# Mutating an antibody Fv against the chaperone TorD

Target, TorD from Ferrimonas balearica: MDEQEIREEVALAERRATLYWWFASMLCRELDSDQLNTLCSESGRVLLDALAEEPSLAPGCQKLRRALAGVQVLATPQLELAADYATAFLGDHLGSAPPYASVYVEPGGMMFQHPHQQMVQWLQQWQLAVSFDGNEPADHFAIMLDLMGNLVLKGVDSPEAQSAQSALLAEMLPPMRRWVTQCQRQPGFYAALAELLLAFVSLDQTLIEGEFSLAQ

Starting antibody Fv: VH: QVQLVQSGAEVKKPGSSVKVSCKASGYTFTDYDIHWVRQAPGQGLEWMGVISAYSGRTYYNQRFKGRVTITADESTSTAYMELSSLRSEDTAVYYCARDLGYSPHFDYWGQGTLVTVSS VL: DIVMTQTPLSLSVTPGQPASISCRSSQSLLYRDGKTYLHWYLQKPGQSPQLLIYKVSNRFSGVPDRFSGSGSGTDFTLKISRVEAEDVGVYYCMQATHYPFTFGQGTKLEIK

This is the structural model for those sequences.
Amino acid sequence: MDEQEIREEVALAERRATLYWWFASMLCRELDSDQLNTLCSESGRVLLDALAEEPSLAPGCQKLRRALAGVQVLATPQLELAADYATAFLGDHLGSAPPYASVYVEPGGMMFQHPHQQMVQWLQQWQLAVSFDGNEPADHFAIMLDLMGNLVLKGVDSPEAQSAQSALLAEMLPPMRRWVTQCQRQPGFYAALAELLLAFVSLDQTLIEGEFSLAQ
Amino acid sequence: QVQLVQSGAEVKKPGSSVKVSCKASGYTFTDYDIHWVRQAPGQGLEWMGVISAYSGRTYYNQRFKGRVTITADESTSTAYMELSSLRSEDTAVYYCARDLGYSPHFDYWGQGTLVTVSS
Amino acid sequence: DIVMTQTPLSLSVTPGQPASISCRSSQSLLYRDGKTYLHWYLQKPGQSPQLLIYKVSNRFSGVPDRFSGSGSGTDFTLKISRVEAEDVGVYYCMQATHYPFTFGQGTKLEIK
Repeated sequence: MDEQEIREEVALAERRATLYWWFASMLCRELDSDQLNTLCSESGRVLLDALAEEPSLAPGCQKLRRALAGVQVLATPQLELAADYATAFLGDHLGSAPPYASVYVEPGGMMFQHPHQQMVQWLQQWQLAVSFDGNEPADHFAIMLDLMGNLVLKGVDSPEAQSAQSALLAEMLPPMRRWVTQCQRQPGFYAALAELLLAFVSLDQTLIEGEFSLAQ
Repeated sequence: QVQLVQSGAEVKKPGSSVKVSCKASGYTFTDYDIHWVRQAPGQGLEWMGVISAYSGRTYYNQRFKGRVTITADESTSTAYMELSSLRSEDTAVYYCARDLGYSPHFDYWGQGTLVTVSS
Repeated sequence: DIVMTQTPLSLSVTPGQPASISCRSSQSLLYRDGKTYLHWYLQKPGQSPQLLIYKVSNRFSGVPDRFSGSGSGTDFTLKISRVEAEDVGVYYCMQATHYPFTFGQGTKLEIK
């Protein structure tokens, strides 16, 4: 590759990784006041405008904006988002959508099964630590997204990391489709975020598959 | 209306196999798990195993030592349980039951299939 | 395997009287998500089992409010505030916290 092609590949990888890590940060716990303020600021608006230029992401961006606007007119916007997070992800399995891959692909929705074990192996293989309290299962979608961001950057210099991106997407997307469907039972900010996330990851999978196919 | 309709009663000889079917209707088959539970005459309930109709993954009760195989066919919305190397103590009513996906409790059960193992 | 022990194994009750069934597990049924997967089923004569109570205390749709469940950890109770003739059958507790899923031995309820 010539020097300009290398710079463009690195820039694309940096943008992809930034988006994966942004989604991970938005999902790993309820937004704090700083994150909410940033998302409601000019920089958040510019980010959503940029994402919405892609037609497949525009509907999720619109829903997220509407949810943010609705929360901002309330007396305690951050506390309302915290309540939405709890309702969406922390309730019982009948009325909530826990953000773990095992829930959607394992019989009975049992946690700490194959998807968790696979993620533990990948995190060890790539020498990544997951910083969280309470022994969270490694197949939490936020952890999978964080791993994906790391693999995207490593993929610039590593064919093994490029192949690992495809493998991780194959593990992540089937349960994520079911998770997003479940999230829609409770409309709100996090349901909109989940919809936008699925659209992003699905688009990225398509681009990765097209890139490999064209490159022969 | 959610229904689980099982295949009819069977009489089998020791050493043979039986395959019981469970046809689901009234809901999206791949959204729920199918469990198999048996009940010997005059006895309690014994869980045999489960399949995710979505992923095809299974878990079996190890008391059956690989004699049980559970499968699912999405195109017909039908789950199957096959029990091999039959013994007289396998005489029982075999039930399929639906698990509400993300909360493992059995909300709907099939009508049961009597399997009699005798020489 | 988790052993589920029900007491009593047989219960004869005058209509209108309360009934109580105990279920004890050999290990805690608290799952890592903070939920307890202990369920109660009724098998009426000649019928398939039917769900009564899920996750300790939640009544399934259509179950009369005379049925209630309680407990935590290893000790659980099903109560019927006033037994009716239609309540006859065998009551089973089941745990779904640990594979393999296991049932109690059953409690046969009869009308005196």

The site on TorD comprised loop residues between Asp92 and Pro98, the stretch from Val103 to His114 with its central loop, and nearby helical residues including Pro174, Arg178 and Gln182. Antibody residues are marked HC (heavy chain) or LC (light chain) and numbered sequentially along each chain. All structures and binding outcomes here came from computation, and none was measured.

## Round 1: HC Tyr54Thr

HC Tyr54Thr, in CDR-H2, left the score as poor as the starting design's. Neither antibody could be placed reliably on TorD, so there were no contacts to compare.

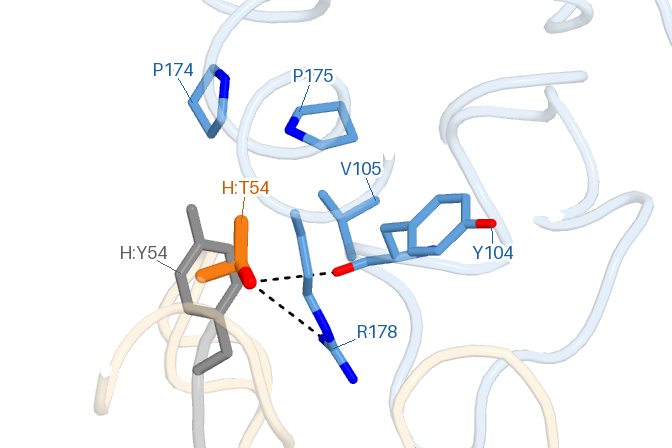
HC Tyr54Thr near target Val105, Pro174 and Arg178, with the old side chain gray, the new one orange and target residues blue. The close-ups each come from a single predicted structure, whose polar contacts are dashed; the discussion ignores those that don't recur across predictions.

## Round 2: HC Ser103Gly and His105Tyr

Pairing HC Ser103Gly with His105Tyr in CDR-H3 made binding no more likely, by the model, than at the start. Removing one side chain and enlarging another still left the antibody's position uncertain.

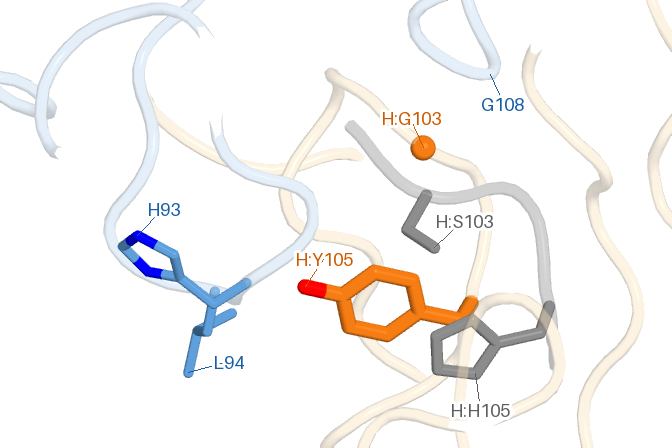
HC Ser103Gly and His105Tyr with target His93, Leu94 and Gly108.

## Round 3: HC Val50Trp, Leu100Arg and Ser103Gly

The combination of HC Val50Trp, Leu100Arg and Ser103Gly scored just as poorly as the start. With a bulky ring in CDR-H2 and a new charge and a glycine in CDR-H3, no convincing complex emerged.

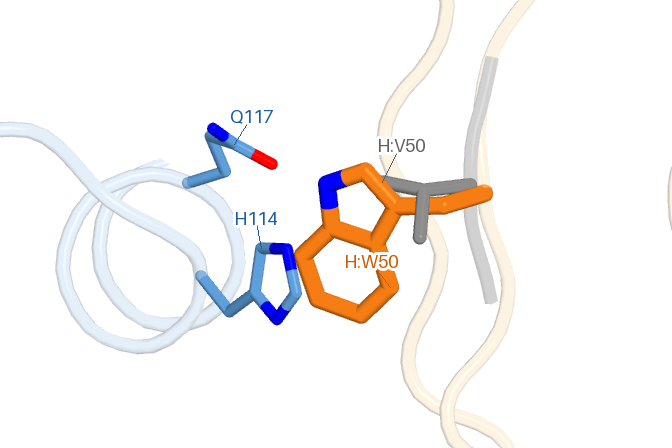
HC Val50Trp near target His114 and Gln117, with the old antibody overlaid on the new pose.

## Round 4: HC Tyr102Ile

HC Tyr102Ile was computed to be neutral. Trading an aromatic CDR-H3 side chain for a branched aliphatic one yielded no dependable interface, and the starting design was retained.

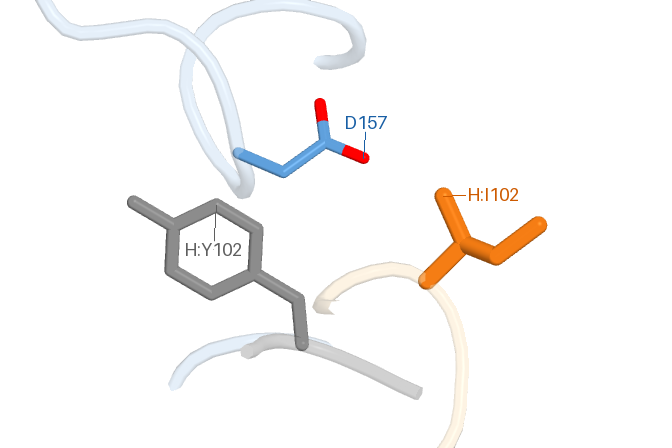
HC Tyr102Ile near target Asp157, with the old antibody overlaid on the new pose.

## Round 5: HC Ser103Gly

With HC Ser103Gly alone, the antibody was predicted to bind more tightly and became the best design so far. A defined complex appeared, in which the backbone of HC Gly103 hydrogen-bonded to that of target Gly108.

Glycine's small size and flexibility probably let the two loops approach closely. The same mutation had brought no gain in rounds 2 and 3, which suggests that its companions there cancelled the benefit.

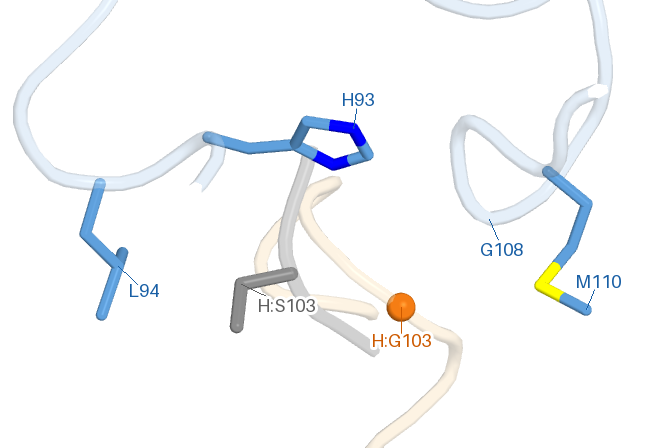
HC Ser103Gly with target His93, Leu94, Gly108 and Met110.

## Round 6: HC Leu100Arg and LC Asp33Tyr

Adding HC Leu100Arg and LC Asp33Tyr gave a design inferior by the score to that of round 5, and both were dropped. HC Leu100 had rested against target Leu94, while LC Asp33, in CDR-L1, had grazed target Met111 and Phe112. Afterward the model could no longer place the antibody reliably. A charged arginine is a poor partner for leucine, but either mutation could have been responsible.

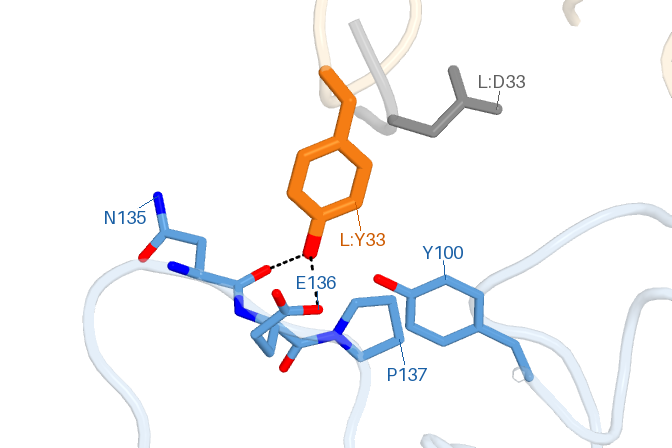
LC Asp33Tyr near target Tyr100, Asn135 and Glu136, with the old antibody overlaid on the new pose.

## Round 7: HC Leu100Trp

HC Leu100Trp was computed to be unfavorable and was discarded. The defined complex, with its packing against target Leu94, again gave way to an uncertain one. Hydrophobic character was evidently not enough; tryptophan's double ring may have been too large for this space.

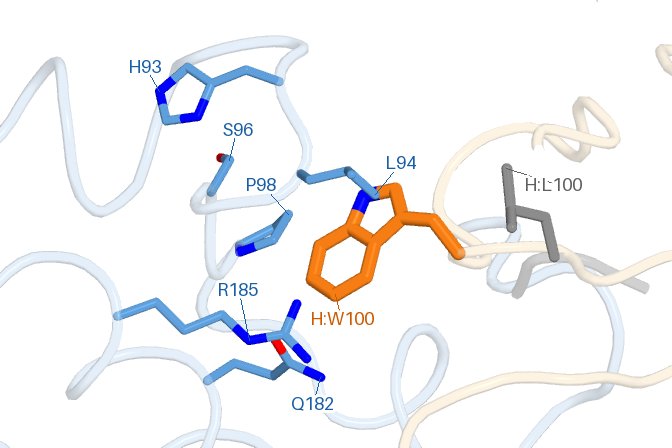
HC Leu100Trp with target His93, Leu94, Ser96 and Pro98.

## Round 8: HC Leu100Arg and Gly101Tyr

Weaker binding was predicted for HC Leu100Arg with Gly101Tyr, so the round 5 design stood. Previously, HC Leu100 had met target Leu94, and HC Gly101 had lightly brushed target His93 and Gly108. The variant had no trustworthy placement. Charge at the first position or crowding at the second might explain this.

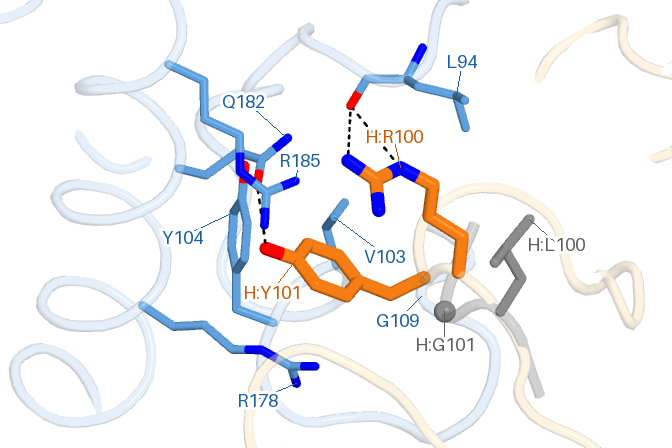
HC Leu100Arg and Gly101Tyr with target Leu94, Val103 and Arg178.

## Round 9: HC Val50Ile, Ala53Pro and Thr58Lys

Together, HC Val50Ile, Ala53Pro and Thr58Lys were far superior by the score, and all three CDR-H2 mutations were carried forward. HC Ile50 packed against target Pro107, as valine had. HC Lys58 gained a glancing contact with that proline, while HC position 53 had no stable target contact before or after. HC Pro104 lost its packing against target Gly108.

These modest changes do not explain so large a gain. Isoleucine may have filled space better, or proline may have stiffened the loop, but none of the three was tested alone.

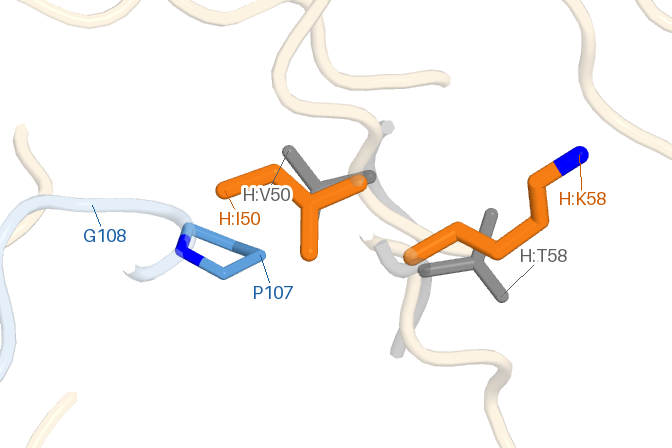
HC Val50Ile and Thr58Lys with target Pro107 and Gly108.

## Round 10: HC Asp33Val, Ile50Met and Asp99Ser

HC Asp33Val, Ile50Met and Asp99Ser made the antibody far less likely to bind, by the model, and were rejected. In CDR-H1, HC Asp33 had lain against target Pro107 and hydrogen-bonded to the target Gly108 backbone. HC Ile50 had also met Pro107, and HC Asp99 had just reached Gly108.

No reliable complex remained. Valine's side chain cannot hydrogen-bond, which offers one plausible cause, although the other two mutations may have contributed.

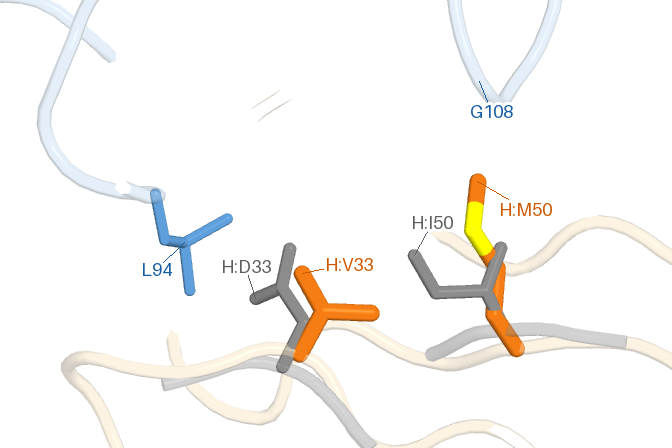
HC Asp33Val and Ile50Met with target Leu94 and Gly108, with the old antibody overlaid on the new pose.

## Round 11: HC Thr30Asp and Ser52Thr

The variant with HC Thr30Asp and Ser52Thr was predicted to bind more weakly than the round 9 design and was set aside. HC position 30 still skimmed target Arg178, and HC position 52 still packed against target Pro107.

The differences lay elsewhere. HC Arg57 exchanged its salt bridge with target Glu106 for one with Glu171 and gained a hydrogen bond to the target Val105 backbone, while HC Tyr102 gained one to the target Ser96 backbone. Threonine's extra methyl group may have nudged CDR-H2; whatever the cause, new polar contacts did not ensure a better prediction.

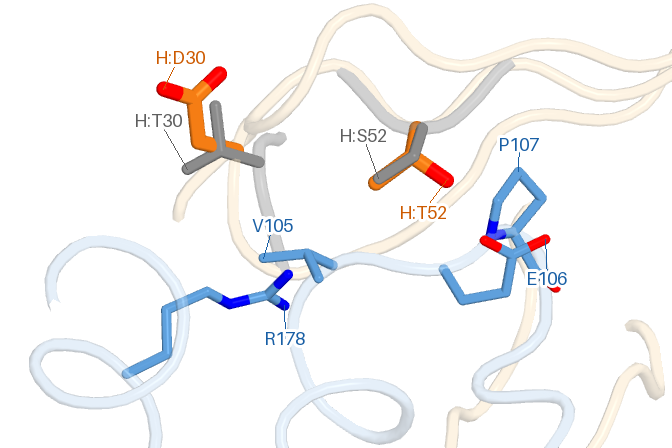
HC Thr30Asp and Ser52Thr with target Val105, Glu106, Pro107 and Arg178.

## Round 12: HC Gly101Ser and Tyr102Arg

HC Gly101Ser with Tyr102Arg was slightly superior by the score, giving a new best design so far. HC Ser101 kept glycine's light contact with target Gly108 and also brushed Val103, Gly109 and Arg178. HC Tyr102 had packed against target His93 and Val103 and shared a backbone hydrogen bond with Gly108. Arginine instead lay against target Asp92 and Val103, hydrogen-bonding to Gln182 and the Ser96 backbone.

Elsewhere, HC Tyr32 gained packing against target Leu94, and LC Lys55 formed a salt bridge with target Asp92. Arginine's long reach and polar tip may suit this patch, but the small gain belonged to the pair.

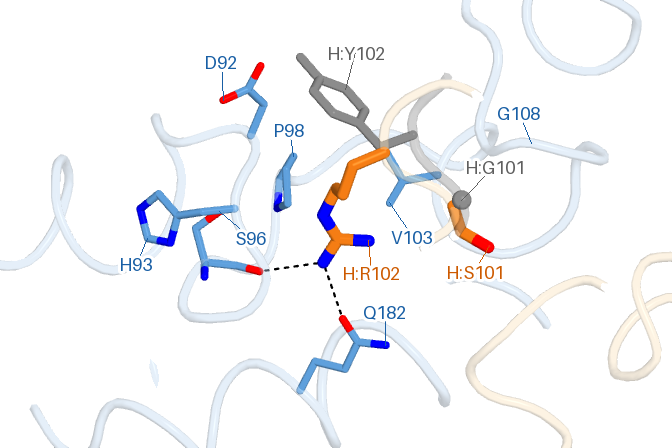
HC Gly101Ser and Tyr102Arg with target Asp92, Ser96, Val103 and Gln182.

## Round 13: HC Lys58Thr, Leu100Tyr and Ser101Gly

The set HC Lys58Thr, Leu100Tyr and Ser101Gly was computed to be unfavorable and was not kept. Restoring HC Thr58 and Gly101 removed the light contacts at both positions, and HC Tyr100 only grazed target Leu94, where leucine had packed. HC Asp31 also lost its salt bridge with target Arg178. Several small losses may have added up.

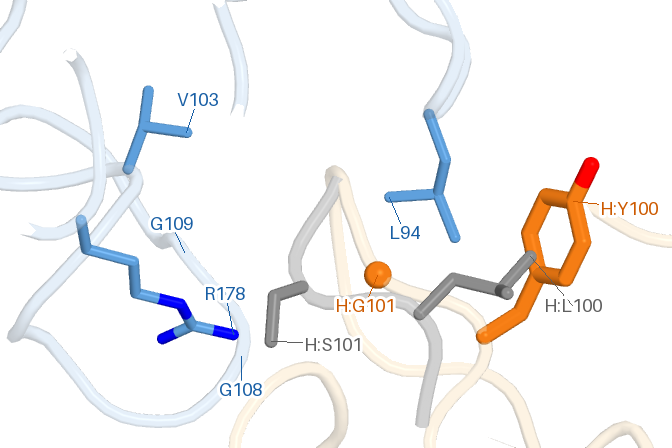
HC Leu100Tyr and Ser101Gly with target Leu94, Val103, Gly108 and Arg178.

## Round 14: HC Thr30Asp and Leu100Tyr

Predicted binding was about unchanged by HC Thr30Asp with Leu100Tyr, and the round 12 design stayed in place. HC Asp30 preserved threonine's backbone hydrogen bond to target Arg178. HC Tyr100 packed against target Leu94 and added a hydrogen bond to its backbone, while HC Tyr32 lost its packing there, perhaps an even trade.

Tolerance of this pair hints, without proof, that HC Ser52Thr caused the decline in round 11, and one or both reversions caused that in round 13.

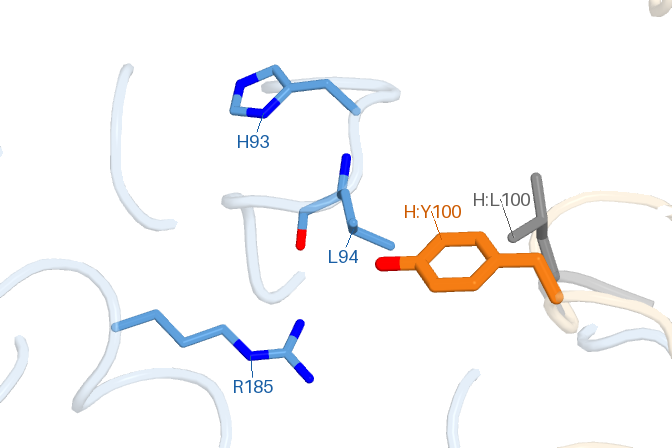
HC Leu100Tyr with target His93, Leu94 and Arg185.

## The final design

The best design overall came from round 12: VH: QVQLVQSGAEVKKPGSSVKVSCKASGYTFTDYDIHWVRQAPGQGLEWMGIISPYSGRKYYNQRFKGRVTITADESTSTAYMELSSLRSEDTAVYYCARDLSRGPHFDYWGQGTLVTVSS VL: DIVMTQTPLSLSVTPGQPASISCRSSQSLLYRDGKTYLHWYLQKPGQSPQLLIYKVSNRFSGVPDRFSGSGSGTDFTLKISRVEAEDVGVYYCMQATHYPFTFGQGTKLEIK

It carried HC Val50Ile, Ala53Pro, Thr58Lys, Gly101Ser, Tyr102Arg and Ser103Gly. It was far superior to the start by the score, and its interface was predicted with moderate confidence.

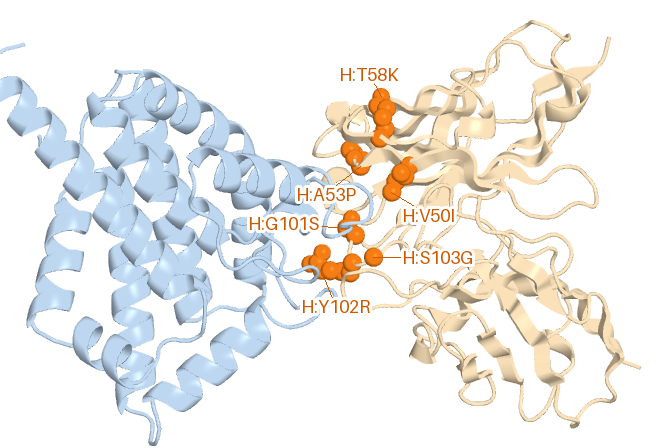
The final complex, with TorD pale blue, the antibody pale orange and side chains that differ from the start as orange spheres.

## What TorD wants from a binder

The predictions favored a close fit around target Pro107 and Gly108. HC Gly103, the only mutation to help in isolation, and HC Asp33 hydrogen-bonded to the Gly108 backbone. HC Ile50, Ser52, Arg57 and Tyr59 surrounded Pro107, with the last two also making polar contacts to target Glu106. HC Ile50, Pro53 and Lys58 were favored as a group, as were HC Ser101 and Arg102.

Around this core, the favored design matched charges, with HC Asp31 facing target Arg178 and LC Lys35 and Lys55 facing target Asp92. It also covered nonpolar patches: HC Leu100 and Tyr32 met target Leu94, HC Tyr54 met target Val105 and Pro174, and LC Tyr31 and Tyr37 met target Met110.

At HC position 100, the predictions supported leucine, tolerated tyrosine in one pairing and disfavored tryptophan; every combination containing arginine there fared poorly. On the weaker evidence of combined mutations, they also argued against tyrosine at HC 101 or 105, threonine at HC 52, and replacing HC Asp33, Ile50 and Asp99 together.